# Fitting a minibinder to a polyphosphate kinase

A glutamate on one of the target's helices sits where the binder's last helix meets its tail, accepting a salt bridge from an arginine and a hydrogen bond from a tyrosine. The target is polyphosphate kinase from Rhodobacterales, possibly a single domain of it, and the binder has 94 residues.

Target sequence: MMRLAPLALLLLPSTGLAHPHIFVDASAGLRFDDAGRLEALRIVWLYDGMTTLNLYVQLGLDEDGDGALNEIDLARVAHGETDWPPEYEGDTYLLQGNAKVPLGRPENGTARMIGDRVEVTFDLPLAEPLAVTDGAVLKLYDPTYFYAYSVETVLEPSSLPADCDLSVVPFEPDAADAEAQRQLAALSAEEVPDDPQIGERFADEVRLTCG

Starting binder: DDLSDEEREERKRKARKMIRLFLQSPGNTSILEEYALIFNRDADEEDIEEKFRAINDGEIDVDPDDADDALSEVIVVLEKLKRISARRGLRYYQ

Predicted structure:
């Protein structure tokens, strides 16, 4: 089933670039401690081709000109993508019930090339391990919808506790959502949406239930 | 948001360098296809690669009046993506 919103935005060239502008194919994994509590997330960001080219330009990658990123280049990408200022949350939000679960800072960043696209992987520890008692939902979204995330896979699903199930529920726009996305597509590339949390509305959900 | 002529030319030189680097990598073919889809849907992949090679070799001048409009659009897109990605405030890129 094809996700139409990002493609529809790319197919409306009458205004040039439109929201969203950066496309990330994402994957998510969950790590549990010995007590069966959720202790960390593993996040994978696979960037689109133009965003990858922009990284090459911004970081001066591939200094020897052979088109391949060496270990030094990849380490610079991993560092750059995970060196977050205090207010940046990595477009990653975990909820239990309707309560936001506090997360820490990215750790163990790595990068590699998948074809002509850059992939960045990192861990996000929870501030405290979480006993999943009421269902949890992980969402990846940019609140202001400059970045659009599509959750492609769950990493290592066999690592879940036996009493847990994990599923991806793709965002499926209704008519009102499609209209909102058309209105966002009319914004200039540098305009901020009136609703600075609008990106959550369009997020895929990674749903975890235990017990 | 307005670029001087010198800044615009430096961006073109950087874009040419990155185009050359991507042409040398077997994994970068899909970027050329994406370029064709966005900017020149009628060109096939072989024509696009030959055009990029001609730009890399200096056979085609990168000038808005005489150059391929598609390359100029790539430069504009890259500059916009730089500004958008900078909104995250990632320290290493500052």

Nothing here is measured: the structures are computed, and each change in binding reflects how a structure prediction model rates the variant's interface.

That glutamate is the target's E81, and its partners are binder R88 and Y93. Binder helix 4 lays V77, L78, L81 and I84 along a largely nonpolar stretch that includes target I22, M50 and F146, while helix 1 reaches target L53. Every edit is to the binder, and each variant is made from the parent, the best design so far.

## 1. M18->L/Y92->G

M18, in helix 1, rests on target L53. Y92, in the tail, touches target L59, H79 and G80 and hydrogen-bonds to R76. What follows from shortening one and stripping the other?

Result: The pair is predicted to be neutral, and the parent stays. L18 and G92 only graze the target, but the binder repositions and its L21 meets target G49, which may compensate.

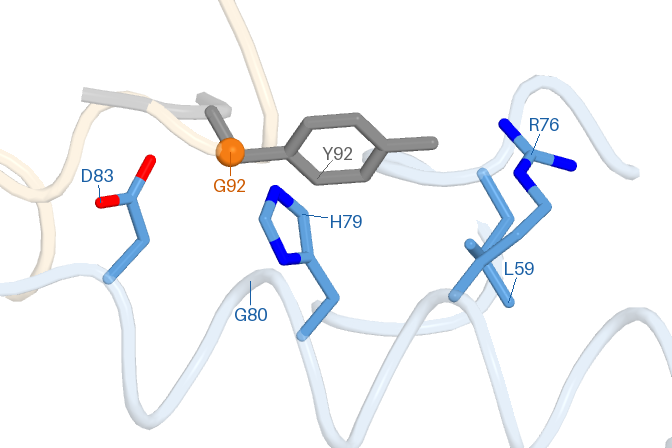
Y92->G near target L59, R76 and G80, with the old side chain gray, the new one orange and target residues blue, as in all the close-ups. Dashes in these pictures mark polar contacts in a single prediction; only those that persist from model to model count as bonds in the text.

## 2. S25->T

S25, in helix 1, has no consistent partner. Does an added methyl group matter?

Result: The variant scores level with the parent and is set aside. T25 merely brushes target D116, apparently too lightly to count.

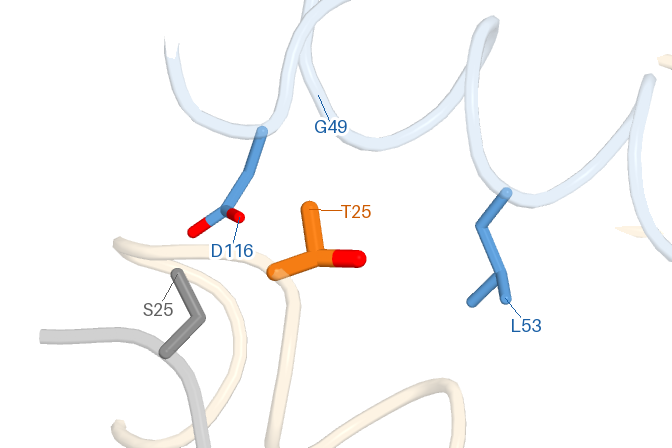
S25->T with target G49, L53 and D116, the old binder overlaid on the new pose.

## 3. M18->L/Q24->R

In helix 1, M18 contacts target L53, and Q24 skims the target's G65–G67 loop. How does a leucine fare alongside a positive charge near this acidic loop?

Result: Predicted affinity holds steady, so neither edit is kept. R24 hydrogen-bonds to the backbone of target G65, and binder E34 to those of G49 and M50, while L18 makes only faint contact. Exposed hydrogen bonds may gain little over bonds to water.

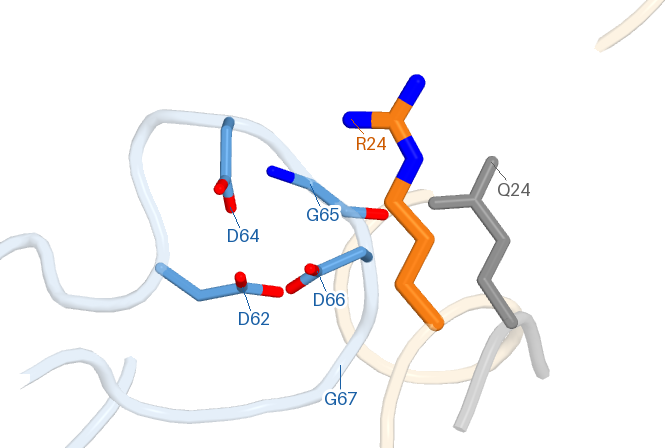
Q24->R beside target D62, G65, D66 and G67.

## 4. L21->F/E34->L

Neither L21 in helix 1 nor E34 in helix 2 holds a lasting contact. What does more hydrophobic surface do?

Result: There is no predicted gain or loss, and the parent stands. F21 reaches target L53, Y56, M113 and D116, while L34 finds nothing. Binder R91 loses its salt bridge to target D83, possibly offsetting the new packing.

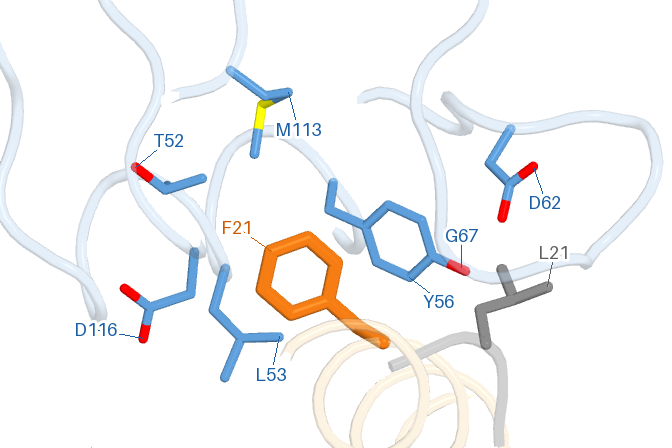
L21->F among target L53, Y56, M113 and D116.

## 5. N28->K/Y92->T

N28, in helix 2, has no regular partner, whereas Y92 lies against target L59, R76, H79 and G80. What happens with a lysine at the first and a small polar residue at the second?

Result: The edits are predicted to be neutral and are dropped. K28 stays free. The binder settles differently, with T92 hydrogen-bonding to target G80 and E81, which suggests an adaptable tail.

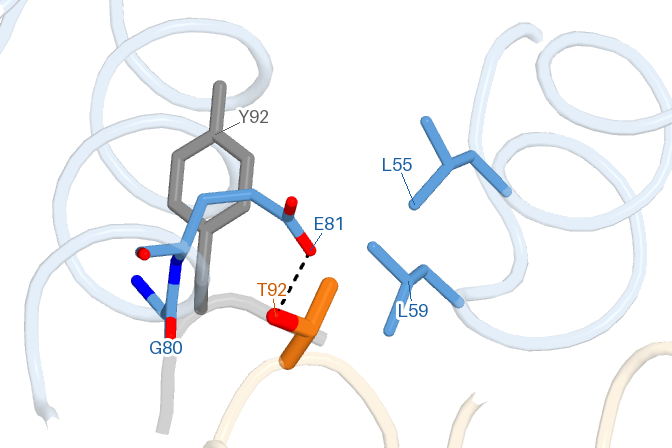
Y92->T with target L59, G80 and E81, the old binder overlaid on the new pose.

## 6. I84->R

I84, in helix 4, nestles against target H21, I22 and F146, not far from the acidic E190. How does an arginine suit this spot?

Result: The variant scores far below the parent and is discarded. The model cannot place the binder reliably, so new contacts are unknown. A long, charged side chain probably fits poorly where isoleucine covers nonpolar surface.

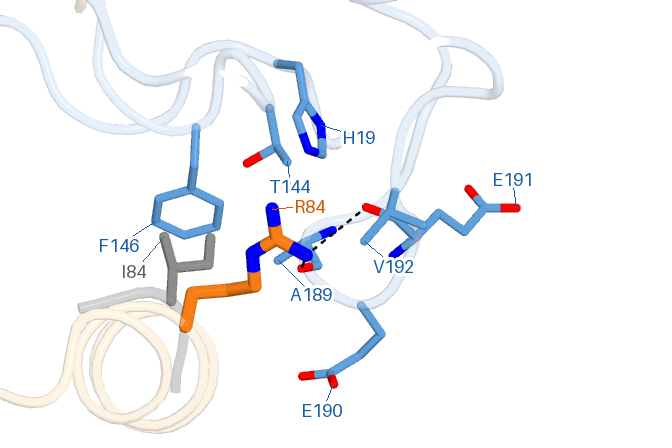
I84->R near target F146, A189 and E190.

## 7. Q24->P/K82->H

Q24 grazes the target's G65–G67 loop, and K82, in helix 4, leans on target Q58. What do a proline and a histidine change?

Result: Predicted affinity is about the same, and the parent remains. P24 leaves the loop and the binder shifts, but H82 still meets Q58. That contact seems not to require lysine.

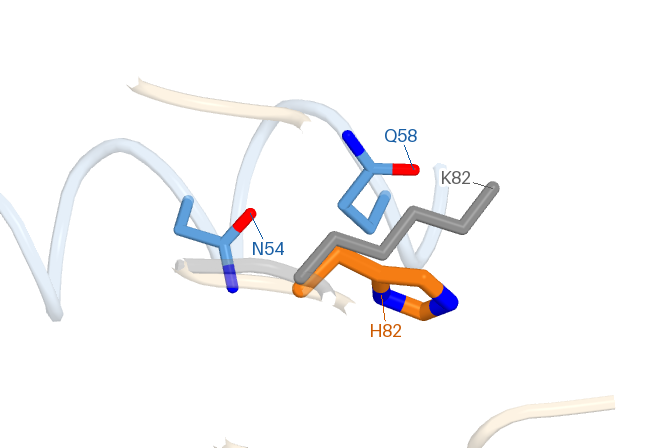
K82->H beside target N54 and Q58.

## 8. F22->N

F22, in helix 1, sits on target L53. What comes of trading its ring for a small amide?

Result: The edit is predicted to be neutral and is not retained. N22 has no stable partner, the binder moves, and its R91 loses the salt bridge to target D83. Neither contact appears essential in this parent.

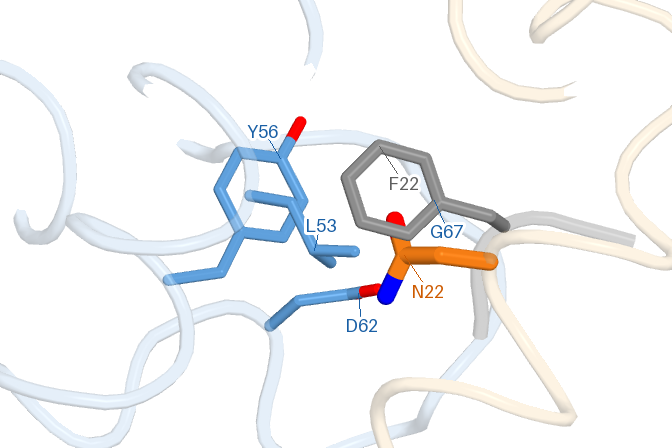
F22->N near target L53, Y56 and D62.

## 9. K82->Y/G89->Y

K82 contacts target Q58, and G89, just past helix 4, lightly touches target P85. What is the effect of tyrosine at both?

Result: The pair is predicted to destabilize the complex severely and is rejected. No trustworthy binding geometry emerges. Glycine may permit a turn that tyrosine resists, or either ring may crowd the target; the edits cannot be separated.

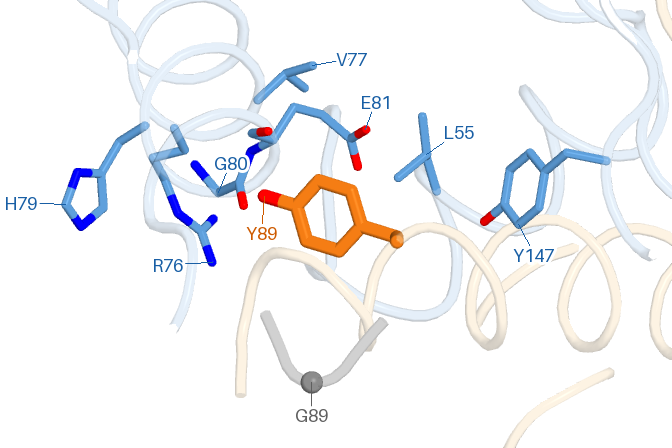
G89->Y near target G80, E81 and Y147, the variant overlaid on the parent's pose.

## 10. L21->Q/S25->T

L21 and S25 lie a turn apart in helix 1, neither with a steady partner. How does glutamine behave together with threonine?

Result: Predicted affinity rises, and this variant becomes the parent. Q21 meets target G65 and T25 meets G67. Binder M18, I19 and F22 also gain contacts with target G60, L53 and T52, respectively. Since S25->T alone is neutral, glutamine probably matters, by itself or with threonine; an amide may suit the loop's exposed backbone better than leucine does.

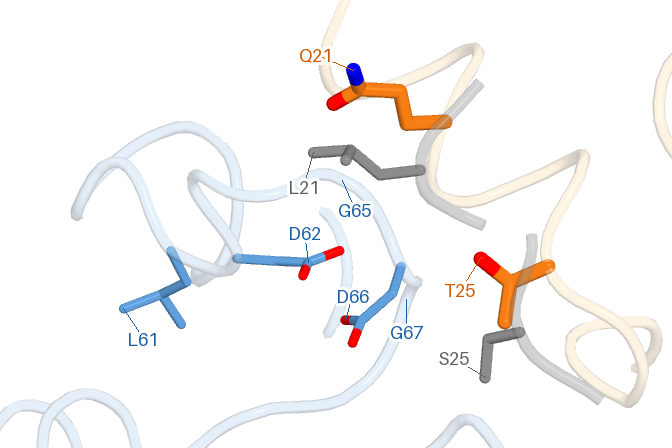
L21->Q/S25->T beside target D62, G65, D66 and G67.

## 11. P26->Y

P26, at the end of helix 1, makes no dependable contact. What does a large aromatic residue do here?

Result: The edit is predicted to stabilize the complex and is carried forward. Y26 fits against target A68, L69, M113, G115 and D116 and hydrogen-bonds to the L69 backbone. Binder F22 gains target M113 and T25 bonds to the G67 backbone, though Q21 loosens from G65. Tyrosine likely suits this patch by offering both a packing surface and a polar group.

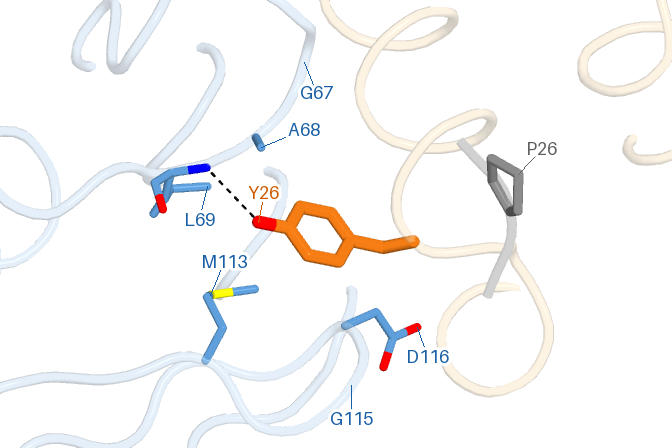
P26->Y among target A68, L69, M113 and D116, the old binder overlaid on the new pose.

## 12. N28->S

N28, early in helix 2, has no firm partner in this parent. Does a smaller polar side chain make a difference?

Result: The variant scores above the parent and replaces it. S28 has no firm partner either, although the distant binder I84 picks up target A189. The contacts do not readily explain the gain.

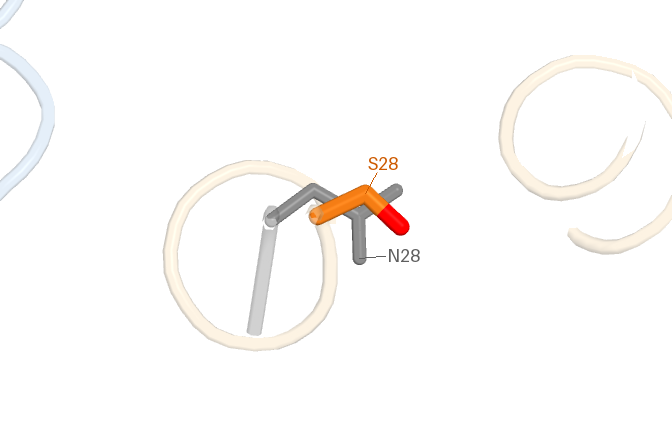
N28->S, with no target residue near enough to draw.

## 13. A86->G

A86, in helix 4, does not engage the target. What happens without its methyl group?

Result: A large predicted loss leaves the parent in place. G86 also makes no contact, but the binder moves: its S85 loses a hydrogen bond to target Y147, V77 leaves M50, and Y26 leaves L69. Glycine favors helices much less than alanine and may loosen the segment carrying I84 and R88.

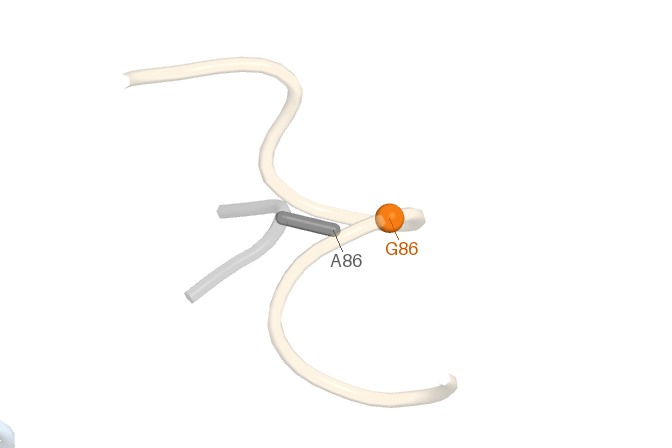
A86->G, with no target residue within drawing range.

## 14. Q21->L

Q21 lightly touches target Y56, D62, G65 and G67. What does restoring the original leucine do now?

Result: Predicted affinity falls sharply, so glutamine stays. L21 grazes target L53 instead, and the displaced binder loses F22's contacts with target M113 and D116 and Y26's with A68. This single edit shows that position 21 matters in the model, perhaps because glutamine keeps helix 1 turned toward the polar loop.

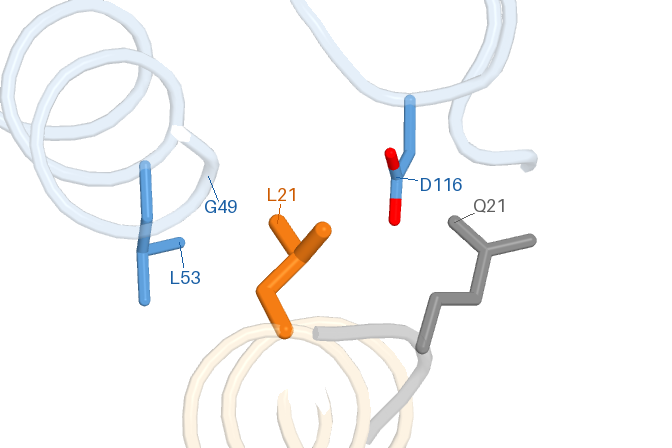
Q21->L with target G49, L53 and D116, the old binder overlaid on the new pose.

## 15. M18->F

M18 now lies against target Y56, V57 and G60. How does a rigid ring compare with its flexible chain?

Result: The edit is predicted to be deleterious and is not kept. F18 has the same partners, but binder Y26 loses target L69 and V77 loses M50. The bulkier ring may nudge other contacts apart, a cost not evident with leucine in the starting design.

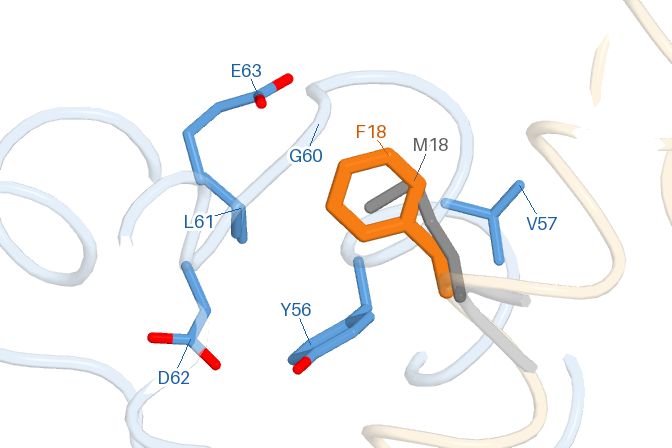
M18->F against target Y56, V57 and G60.

## 16. Q21->L/Q24->R

Q21 skims target Y56 and the neighboring loop, while Q24 now has no consistent contact. How does leucine fare when paired with arginine?

Result: The variant scores far below the parent, which is retained. L21 rests on target L53 and Y56, and R24 hydrogen-bonds to the D66 backbone, but the binder shifts and its M18 leaves target Y56, V57 and G60. Q21->L alone gives a similarly large predicted loss, so it is the likely cause.

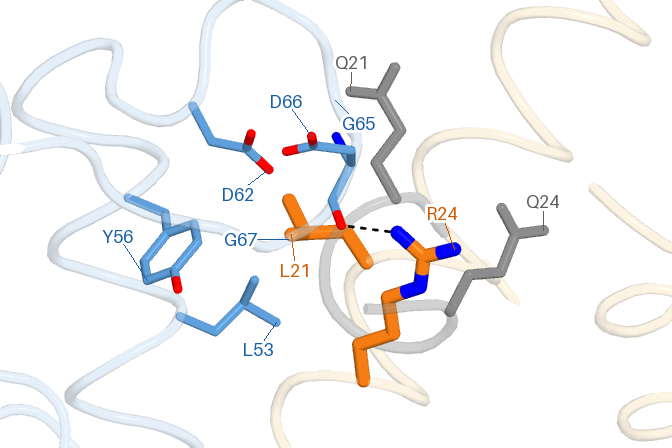
Q21->L/Q24->R near target L53, Y56 and D66.

## 17. T29->M/I38->A

In helix 2, T29 has no lasting partner, and I38 brushes target G16, L17 and M50. What follows from enlarging one and trimming the other?

Result: The pair brings a predicted loss and is dropped. M29 finds no partner, and A38 only skims target S14–L17. Binder I84 loses target I22 and A189, and Y26 loses L69. Helix 2 may help brace the contact helices, though neither edit is isolated.

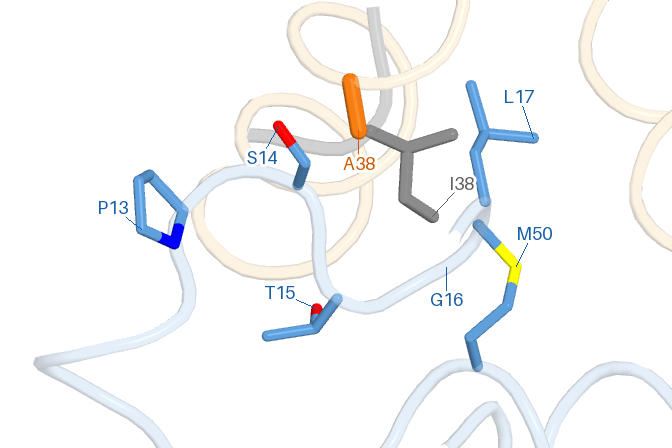
I38->A near target G16, L17 and M50.

## What this target wants

The best design is variant 12, carrying L21->Q/S25->T/P26->Y/N28->S. It scores far above the start, with a confidently predicted interface.

Final binder: DDLSDEEREERKRKARKMIRQFLQTYGSTSILEEYALIFNRDADEEDIEEKFRAINDGEIDVDPDDADDALSEVIVVLEKLKRISARRGLRYYQ

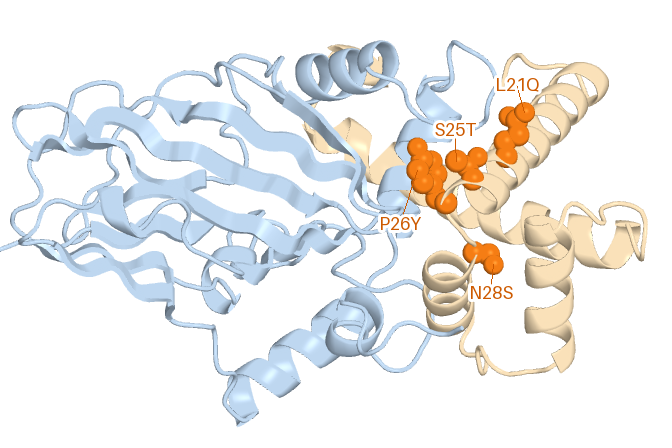
The final complex, with the target pale blue, the binder pale orange and side chains that differ from the start as orange spheres.

The predictions favor a nonpolar face on binder helix 4, with V77, L78 and L81 around target M50, and I84 against target H21, I22 and F146. Beside it, binder R88 pairs with target E81 and hydrogen-bonds to Y47 and Y147, while R83 pairs with target E190. Of these binder positions, only 84 is tested by an edit.

On helix 1, the predictions favor methionine over phenylalanine at 18, glutamine over leucine at 21, and tyrosine at 26, against target L69 and M113. Binder T25 bonds to the target's G67 backbone, and F22 covers target L53, Y56 and M113, although edits at both are neutral in the starting design. Serine is preferred to asparagine at 28 for unclear reasons, while 24 and 92 appear tolerant in that starting design.

The predictions argue against arginine at 84, glycine at 86, and the pairs K82->Y/G89->Y and T29->M/I38->A. Added contacts alone do not ensure a predicted gain, and residues that scarcely touch this target can matter, probably by holding the binder's helices in position.